Engineer: The target is a putative bacterial pterin-4-alpha-carbinolamine dehydratase.

Target sequence: MAQKKCTPCKGGVHPLDSDGIESHLKQLLGWKLQDGALTKTFTFRDYYEITAFVNAVAWIAHREDHHPDITFGYKNCRIVFITHAVKGLTENDFIAAAKVDRIFS

Starting nanobody, numbered sequentially along the chain: QLQLVESGGGLVQPGGSLRLSCEASGFTISDRFMYWYRQAPGKQRELVAFISSYGGTDYADSVKGRFTISRDNAKNTVYLQMNSLRPEDTAIYYCVTNVRLRGRPQLYWGKGTPVTVSS

A model of the two together, with the target as the first chain:
Amino acid sequence: MAQKKCTPCKGGVHPLDSDGIESHLKQLLGWKLQDGALTKTFTFRDYYEITAFVNAVAWIAHREDHHPDITFGYKNCRIVFITHAVKGLTENDFIAAAKVDRIFS
Amino acid sequence: QLQLVESGGGLVQPGGSLRLSCEASGFTISDRFMYWYRQAPGKQRELVAFISSYGGTDYADSVKGRFTISRDNAKNTVYLQMNSLRPEDTAIYYCVTNVRLRGRPQLYWGKGTPVTVSS
């Protein structure tokens, strides 16, 4: 999944159904649905680790043109993916999440 | 087993150039974000540059246009070419990457290489 590239959401794109969501979610570790969005919280030792991670995530989001909400403090960083245009999840959300996980591979 | 070894630091006059190297062992750099940080005397460590797992690069504003990060995957080595050096670039320079140790995501820091820019 992480080798795929996000594609633009052009007219007629539909959100994944529950089977599609379940199938993609099985390919990820530690991601969950929260309020209909694909969510994971990462915990670090210090602010250097968090800001390096945030920089890497921001770069991935820019490259894929698919942007998460990123919330972080000194030790915790929550990453939230959703495709706002369809008010749901698309394959892009799962592709981007997989790329975020690969920062640590 | 994991190791990052920086080299190429030294004393240089303002306006000069240095090329830092960071050789990794115990893992491959080709699929990783690799970072250069620096720490000046009495200051916090700061991000200088990084190169993504996809080959893209980014830089701190203070070094844009003067520093270039690159990598040679065959040598498992990351470079920092530093041109037009200034006294404020004086610092210990660290090679850094993201790792997961005992299930915990974290940064792994090299030992550092000192750079002094002075007349």
């Amino acid at each position: 999944m992480a080798q795929k590239k996000c594609t633009p959401c052009k007219g007629g794109v539909h959100p994944l159904d529950s089977d599609g969501i379940e199938s993609h979610l099985k390919q990820l570790l530690g991601w969950k649905l929260q309020d209909g969005a694909l969510t994971k919280t990462f915990t670090f030792r210090d602010y250097y680790e968090i800001t390096a991670f945030v920089n890497a995530v921001a770069w991935i989001a820019h490259r894929e043109d698919h942007h998460p909400d990123i919330t972080f403090g000194y030790k915790n960083c929550r990453i939230v993916f959703i495709t706002h245009a369809v008010k749901g999840l698309t394959e892009n959300d799962f592709i981007a999440a997989a790329k975020v996980d690969r920062i640590f591979s | 087993q994991l190791q990052l070894v920086e080299s190429g630091g030294g004393l240089v006059q303002p306006g000069g150039s240095l090329r830092l190297s960071c050789e990794a062992s115990g893992f491959t750099i080709s699929d990783r974000f690799m970072y250069w940080y620096r720490q000046a005397p009495g200051k916090q460590r700061e991000l200088v540059a990084f190169i993504s797992s996809y080959g893209g690069t980014d830089y701190a504003d203070s070094v844009k246009g003067r520093f270039t990060i690159s990598r040679d995957n065959a040598k498992n080595t990351v470079y920092l070419q530093m041109n037009s050096l200034r006294p404020e670039d004086t610092a210990i320079y660290y090679c850094v990457t993201n790792v997961r140790l005992r299930g915990r995501p974290q940064l792994y820091w090299g030992k550092g290489t000192p750079v002094t820019v002075s007349s």

Analyst: All structures and binding outcomes here are a computer model's predictions, not measurements.

Engineer: The first round is Q106E in the binder's CDR3, where the glutamine only grazes target R45, E49 and F104. What happens?

Analyst: The change is predicted to diminish binding sharply, and the model finds no reliable placement for the binder. The glutamine's faint contacts don't explain so large a loss. The starting design remains the template.

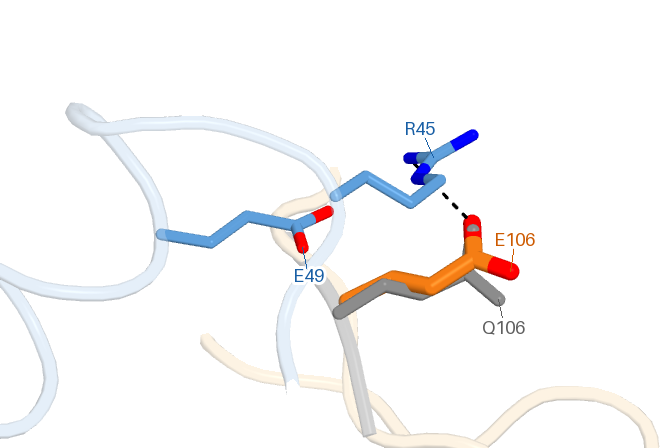
Q106E near target R45 and E49, with the old side chain gray, the new one orange and target residues blue. Throughout, dashed lines are the polar contacts of just the one model drawn; the discussion ignores those that don't recur across predictions.

Engineer: Its neighbor L107 rests against target Y48, E49 and A52, and its backbone hydrogen-bonds to E49. What about L107E?

Analyst: It is computed to be highly unfavorable, with no dependable pose. The leucine's nonpolar packing is probably hard to replace with a polar side chain.

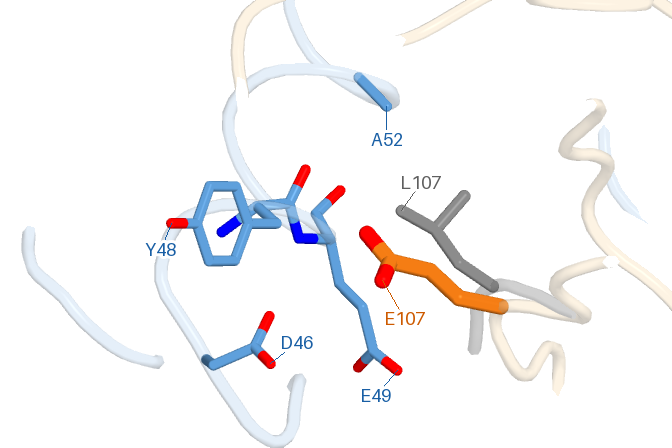
L107E laid onto the earlier design's pose, with target D46, Y48, E49 and A52.

Engineer: P105, also in CDR3, lies against target F44 and F104. How does P105Y fare?

Analyst: The modelled interface deteriorates severely, leaving the binder's position uncertain. Tyrosine could suit aromatic neighbors in principle, but the loop may need proline's compact shape or constrained backbone.

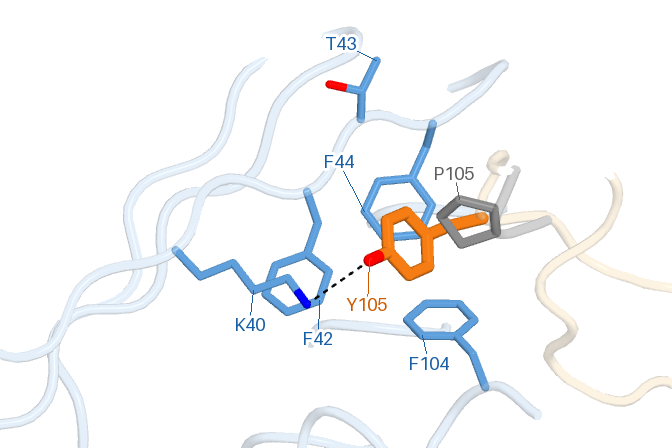
P105Y with target K40, F42, T43, F44 and F104.

Engineer: In CDR2, F50 contacts target N55 and W59. What does F50L do?

Analyst: It is predicted to be very damaging, and no convincing complex emerges. Leucine is still hydrophobic, which suggests that the size or flat face of the ring matters beside the target's tryptophan.

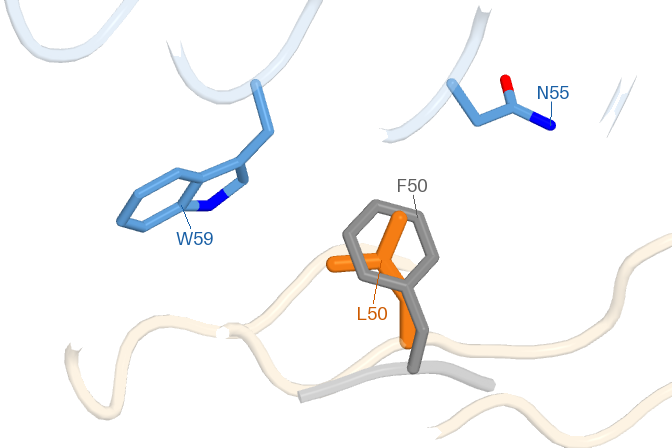
F50L beside target N55 and W59.

Engineer: Back at binder Q106, with its glancing contact to target R45, E49 and F104, what comes of Q106Y?

Analyst: A large loss of binding is predicted, without a trustworthy pose. Two very different replacements have now unsettled this template, and the contacts offer no clear reason.

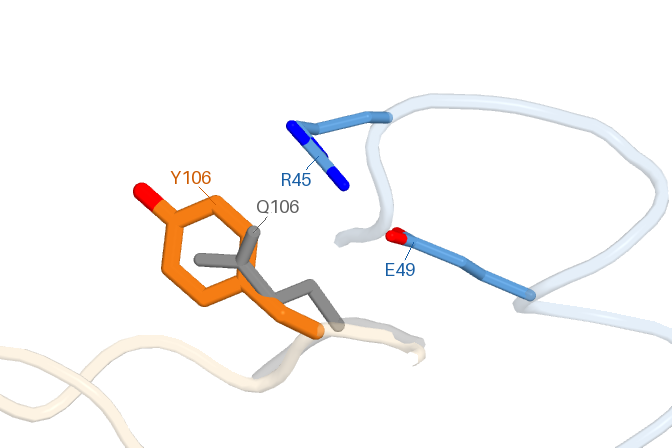
Q106Y near target R45 and E49.

Engineer: P105W puts tryptophan in place of the proline that meets target F44 and F104. What is the result?

Analyst: That is predicted to be strongly deleterious, and the binder cannot be placed with confidence. As with tyrosine, a bulky ring may crowd the site or alter the loop's shape.

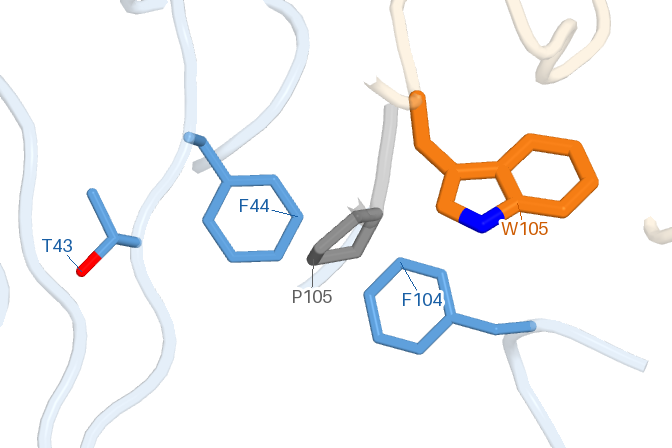
P105W with target T43, F44 and F104.

Engineer: And F50N, replacing the binder's ring against target N55 and W59 with a small amide?

Analyst: The modelled interface deteriorates greatly, with no settled pose. Both a nonpolar and a polar replacement fare badly, consistent with a need for aromatic packing here. The template is still the starting design.

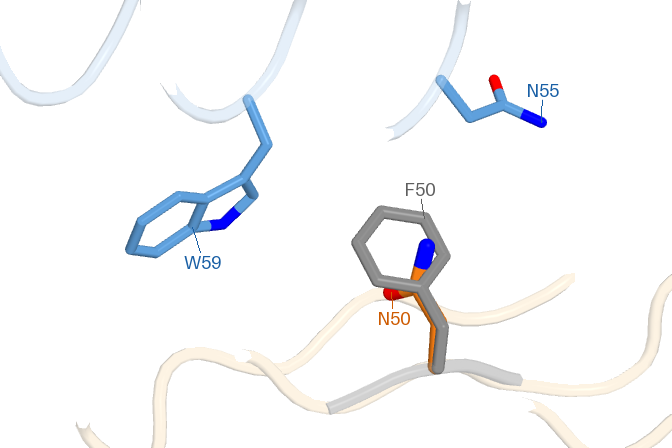
F50N laid onto the earlier design's pose, with target N55 and W59.

Engineer: N98 in CDR3 sits against target I103 and F104. How does N98F turn out?

Analyst: It is predicted to boost binding, and this design becomes the template. The phenylalanine keeps both contacts and also reaches target F44, E49, A52 and F53. It probably fills a largely hydrophobic pocket that the small, polar asparagine leaves partly empty. Elsewhere, binder Y54 picks up target K99, while binder F33 and Y54 lose target W59 and binder P105 loses target F44.

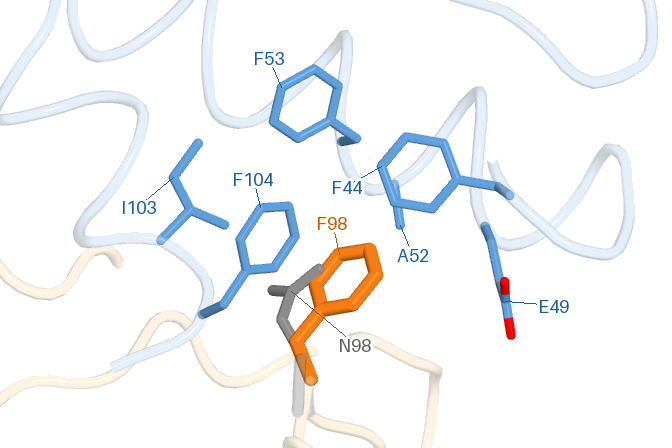
N98F among target F44, E49, A52, F53, I103 and F104.

Engineer: On this template, D31 in CDR1 makes a backbone hydrogen bond to target S105. What about D31G?

Analyst: It is predicted to be neutral, so the template keeps D31. Glycine only brushes target R102 and S105. Binder F33 regains target W59, and binder Y54 trades its packing against target K99 for a hydrogen bond. The aspartate side chain seems to contribute little, or these shifts offset its loss.

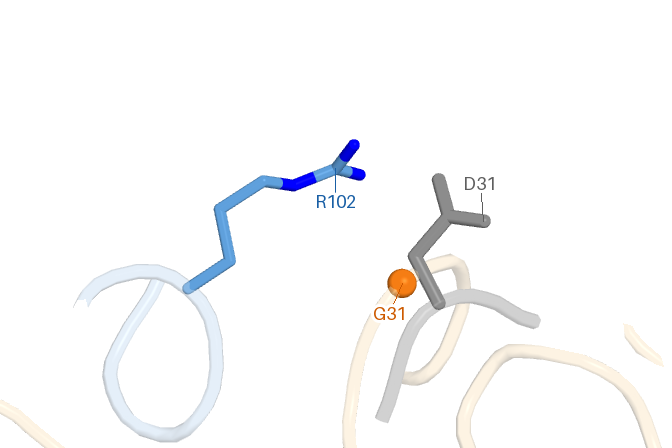
D31G near target R102.

Engineer: Next is F98D, at the binder ring surrounded by target F44, E49, A52, F53, I103 and F104. What is predicted?

Analyst: The change is computed to be very unfavorable and yields no credible pose. A short, charged side chain would give up the ring's packing and be costly to bury, especially near target E49.

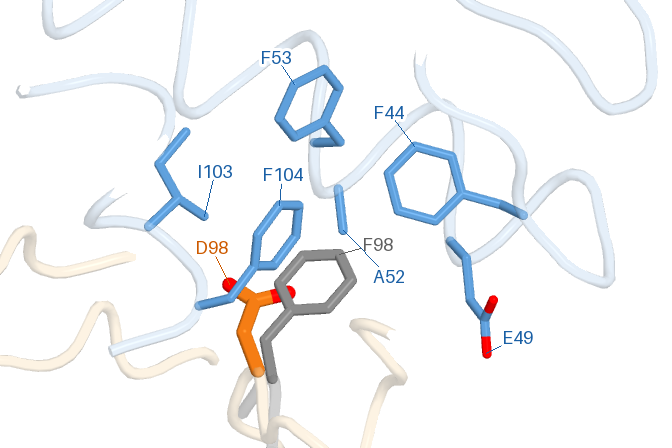
F98D laid onto the earlier design's pose, with target F44, E49, A52, F53, I103 and F104.

Engineer: Q106E comes up again, now with F98 in place. Here the glutamine lies along target R45 and hydrogen-bonds to it. How does it go?

Analyst: This time it is predicted to be tolerated, about level with the template, and is not carried forward. The glutamate stays against target R45 and forms a salt bridge with it, while binder F33 and Y54 regain target W59. One polar interaction may simply substitute for another. The contrast with the first round suggests that F98 anchors the binder well enough to absorb the change.

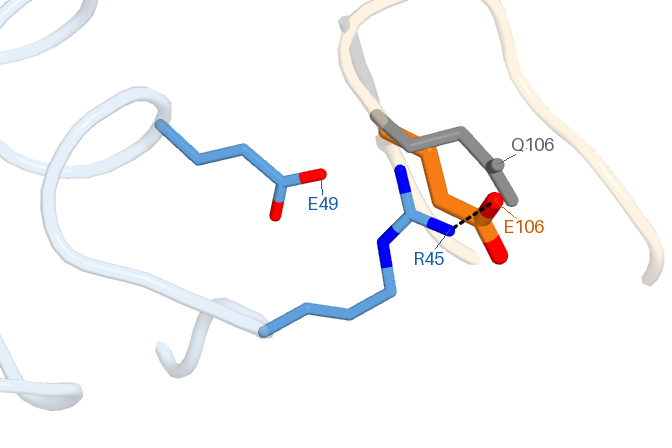
Q106E with target R45 and E49.

Engineer: Binder L107 still touches target Y48, E49 and A52, with its backbone bonded to E49. What does L107Q give?

Analyst: It is predicted to diminish binding greatly, and the docking becomes uncertain. Glutamine carries no charge, so the likely cost is the loss of leucine's hydrophobic fit against the target helix.

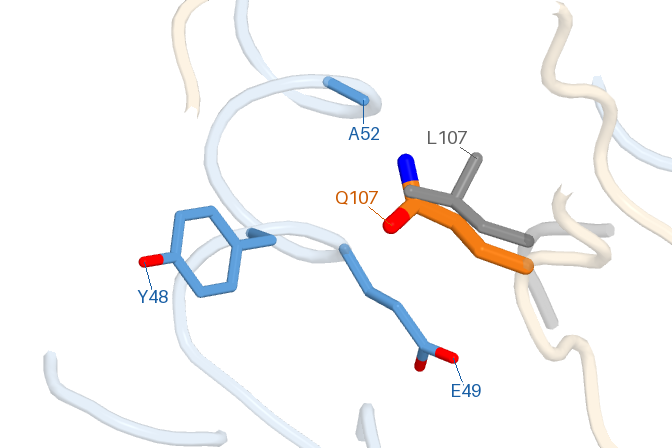
L107Q beside target Y48, E49 and A52.

Engineer: And L107E on this template, starting from those same leucine contacts?

Analyst: The modelled interface deteriorates, though less than with glutamine, so leucine stays. The glutamate leans on target R45 but sits close to the like charges of target D46 and E49. Binder F98 loses target F44 and F53, and binder F33 trades target I60 for W59. Binder Y35 gains target F104, and binder L47 gains target N55. Repulsion may contribute, but lost nonpolar packing better fits both replacements.

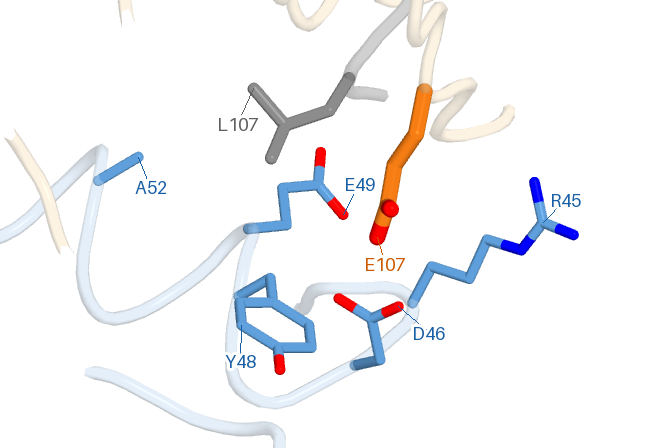
L107E with target R45, D46, Y48, E49 and A52.

Engineer: D58 in CDR2 scarcely reaches target W59. What happens with D58F?

Analyst: It is predicted to be beneficial, and the template now carries both F58 and F98. The new ring packs against target W59. Binder F33 also regains that tryptophan, the backbone of binder T57 hydrogen-bonds to it, and binder L47 meets target N55. An aromatic ring probably covers the tryptophan's broad surface better than a carboxylate can.

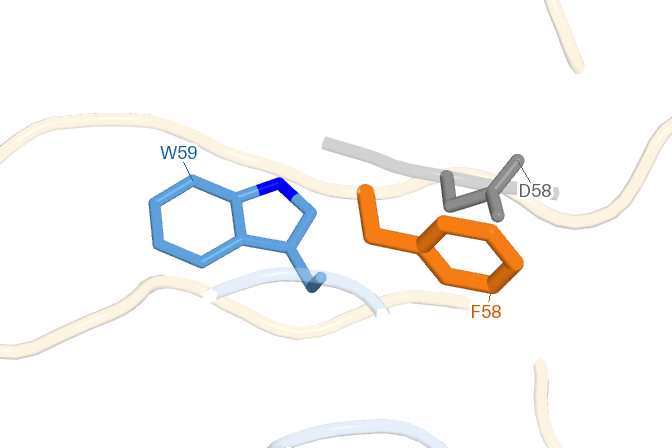
D58F beside target W59.

Engineer: Y35 in CDR1 touches target A52 and hydrogen-bonds to its backbone. How does Y35L compare?

Analyst: It is predicted to be severely damaging, so tyrosine stays. Leucine makes no consistent contact with the target. Binder Y54 loses target I60 and K99 and settles against R63. Binder R32 gains a hydrogen bond to the backbone of target S105, and binder F98 reaches target A56, but these do not compensate. The position likely needs tyrosine's reach, its hydroxyl or both.

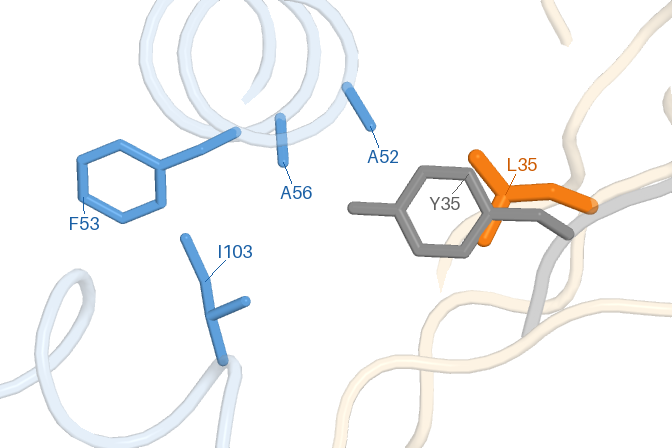
Y35L with target A52, F53, A56 and I103.

Engineer: F98N restores the original asparagine while keeping F58. The outgoing ring contacts target F44, E49, A52, F53, I103 and F104. What follows?

Analyst: The reversal is computed to be strongly unfavorable, and the template stands. Asparagine touches only target I103 and F104. Binder P105 recovers target F44, but binder R100 loses target F104, and the hydrogen bonds from binder Y35 to target A52 and from binder L107 to target R45 disappear. The ring appears to steady the surrounding interface as well as fill its own pocket.

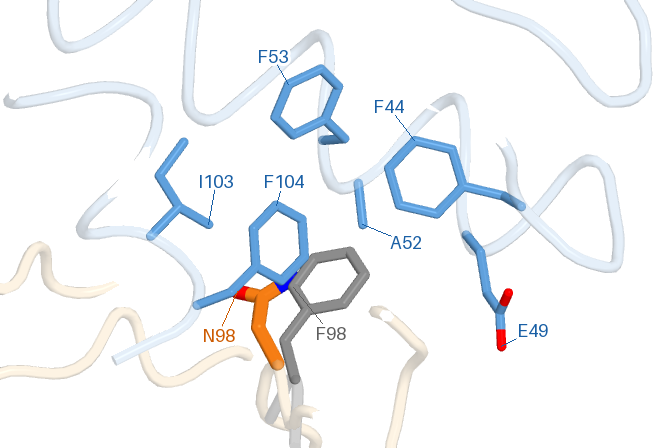
F98N among target F44, E49, A52, F53, I103 and F104.

Engineer: Which design comes out best overall?

Analyst: The one carrying D58F and N98F, which has a confidently modelled interface and is predicted to bind far better than the start.

Its sequence: QLQLVESGGGLVQPGGSLRLSCEASGFTISDRFMYWYRQAPGKQRELVAFISSYGGTFYADSVKGRFTISRDNAKNTVYLQMNSLRPEDTAIYYCVTFVRLRGRPQLYWGKGTPVTVSS

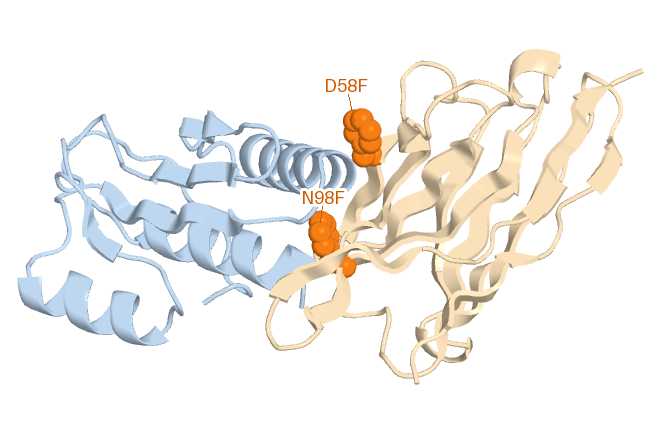
The whole final complex, with the target pale blue, the binder pale orange and the side chains changed by D58F and N98F as orange spheres.

Engineer: So what does this target want from a binder?

Analyst: The predictions favor aromatic and nonpolar side chains against its helices. Phenylalanine at binder position 98 fills the pocket lined by target F44, F53, I103 and F104. Binder F33, F50 and F58 gather around target W59. Tyrosine at binder position 35 reaches the backbone of target A52, leucine at 107 fits against target Y48, E49 and A52, and proline at 105 rests on target F104.

They disfavor small polar or acidic residues at binder position 98, glutamine or glutamate at 107, and removing the ring at 35 or 50. Large aromatics at 105 or 106 also fare badly on the starting design, so added rings are expected to help only in particular places. Glycine at 31 brings no predicted gain, nor does a salt bridge from glutamate at 106, a change tolerated only with F98 in place.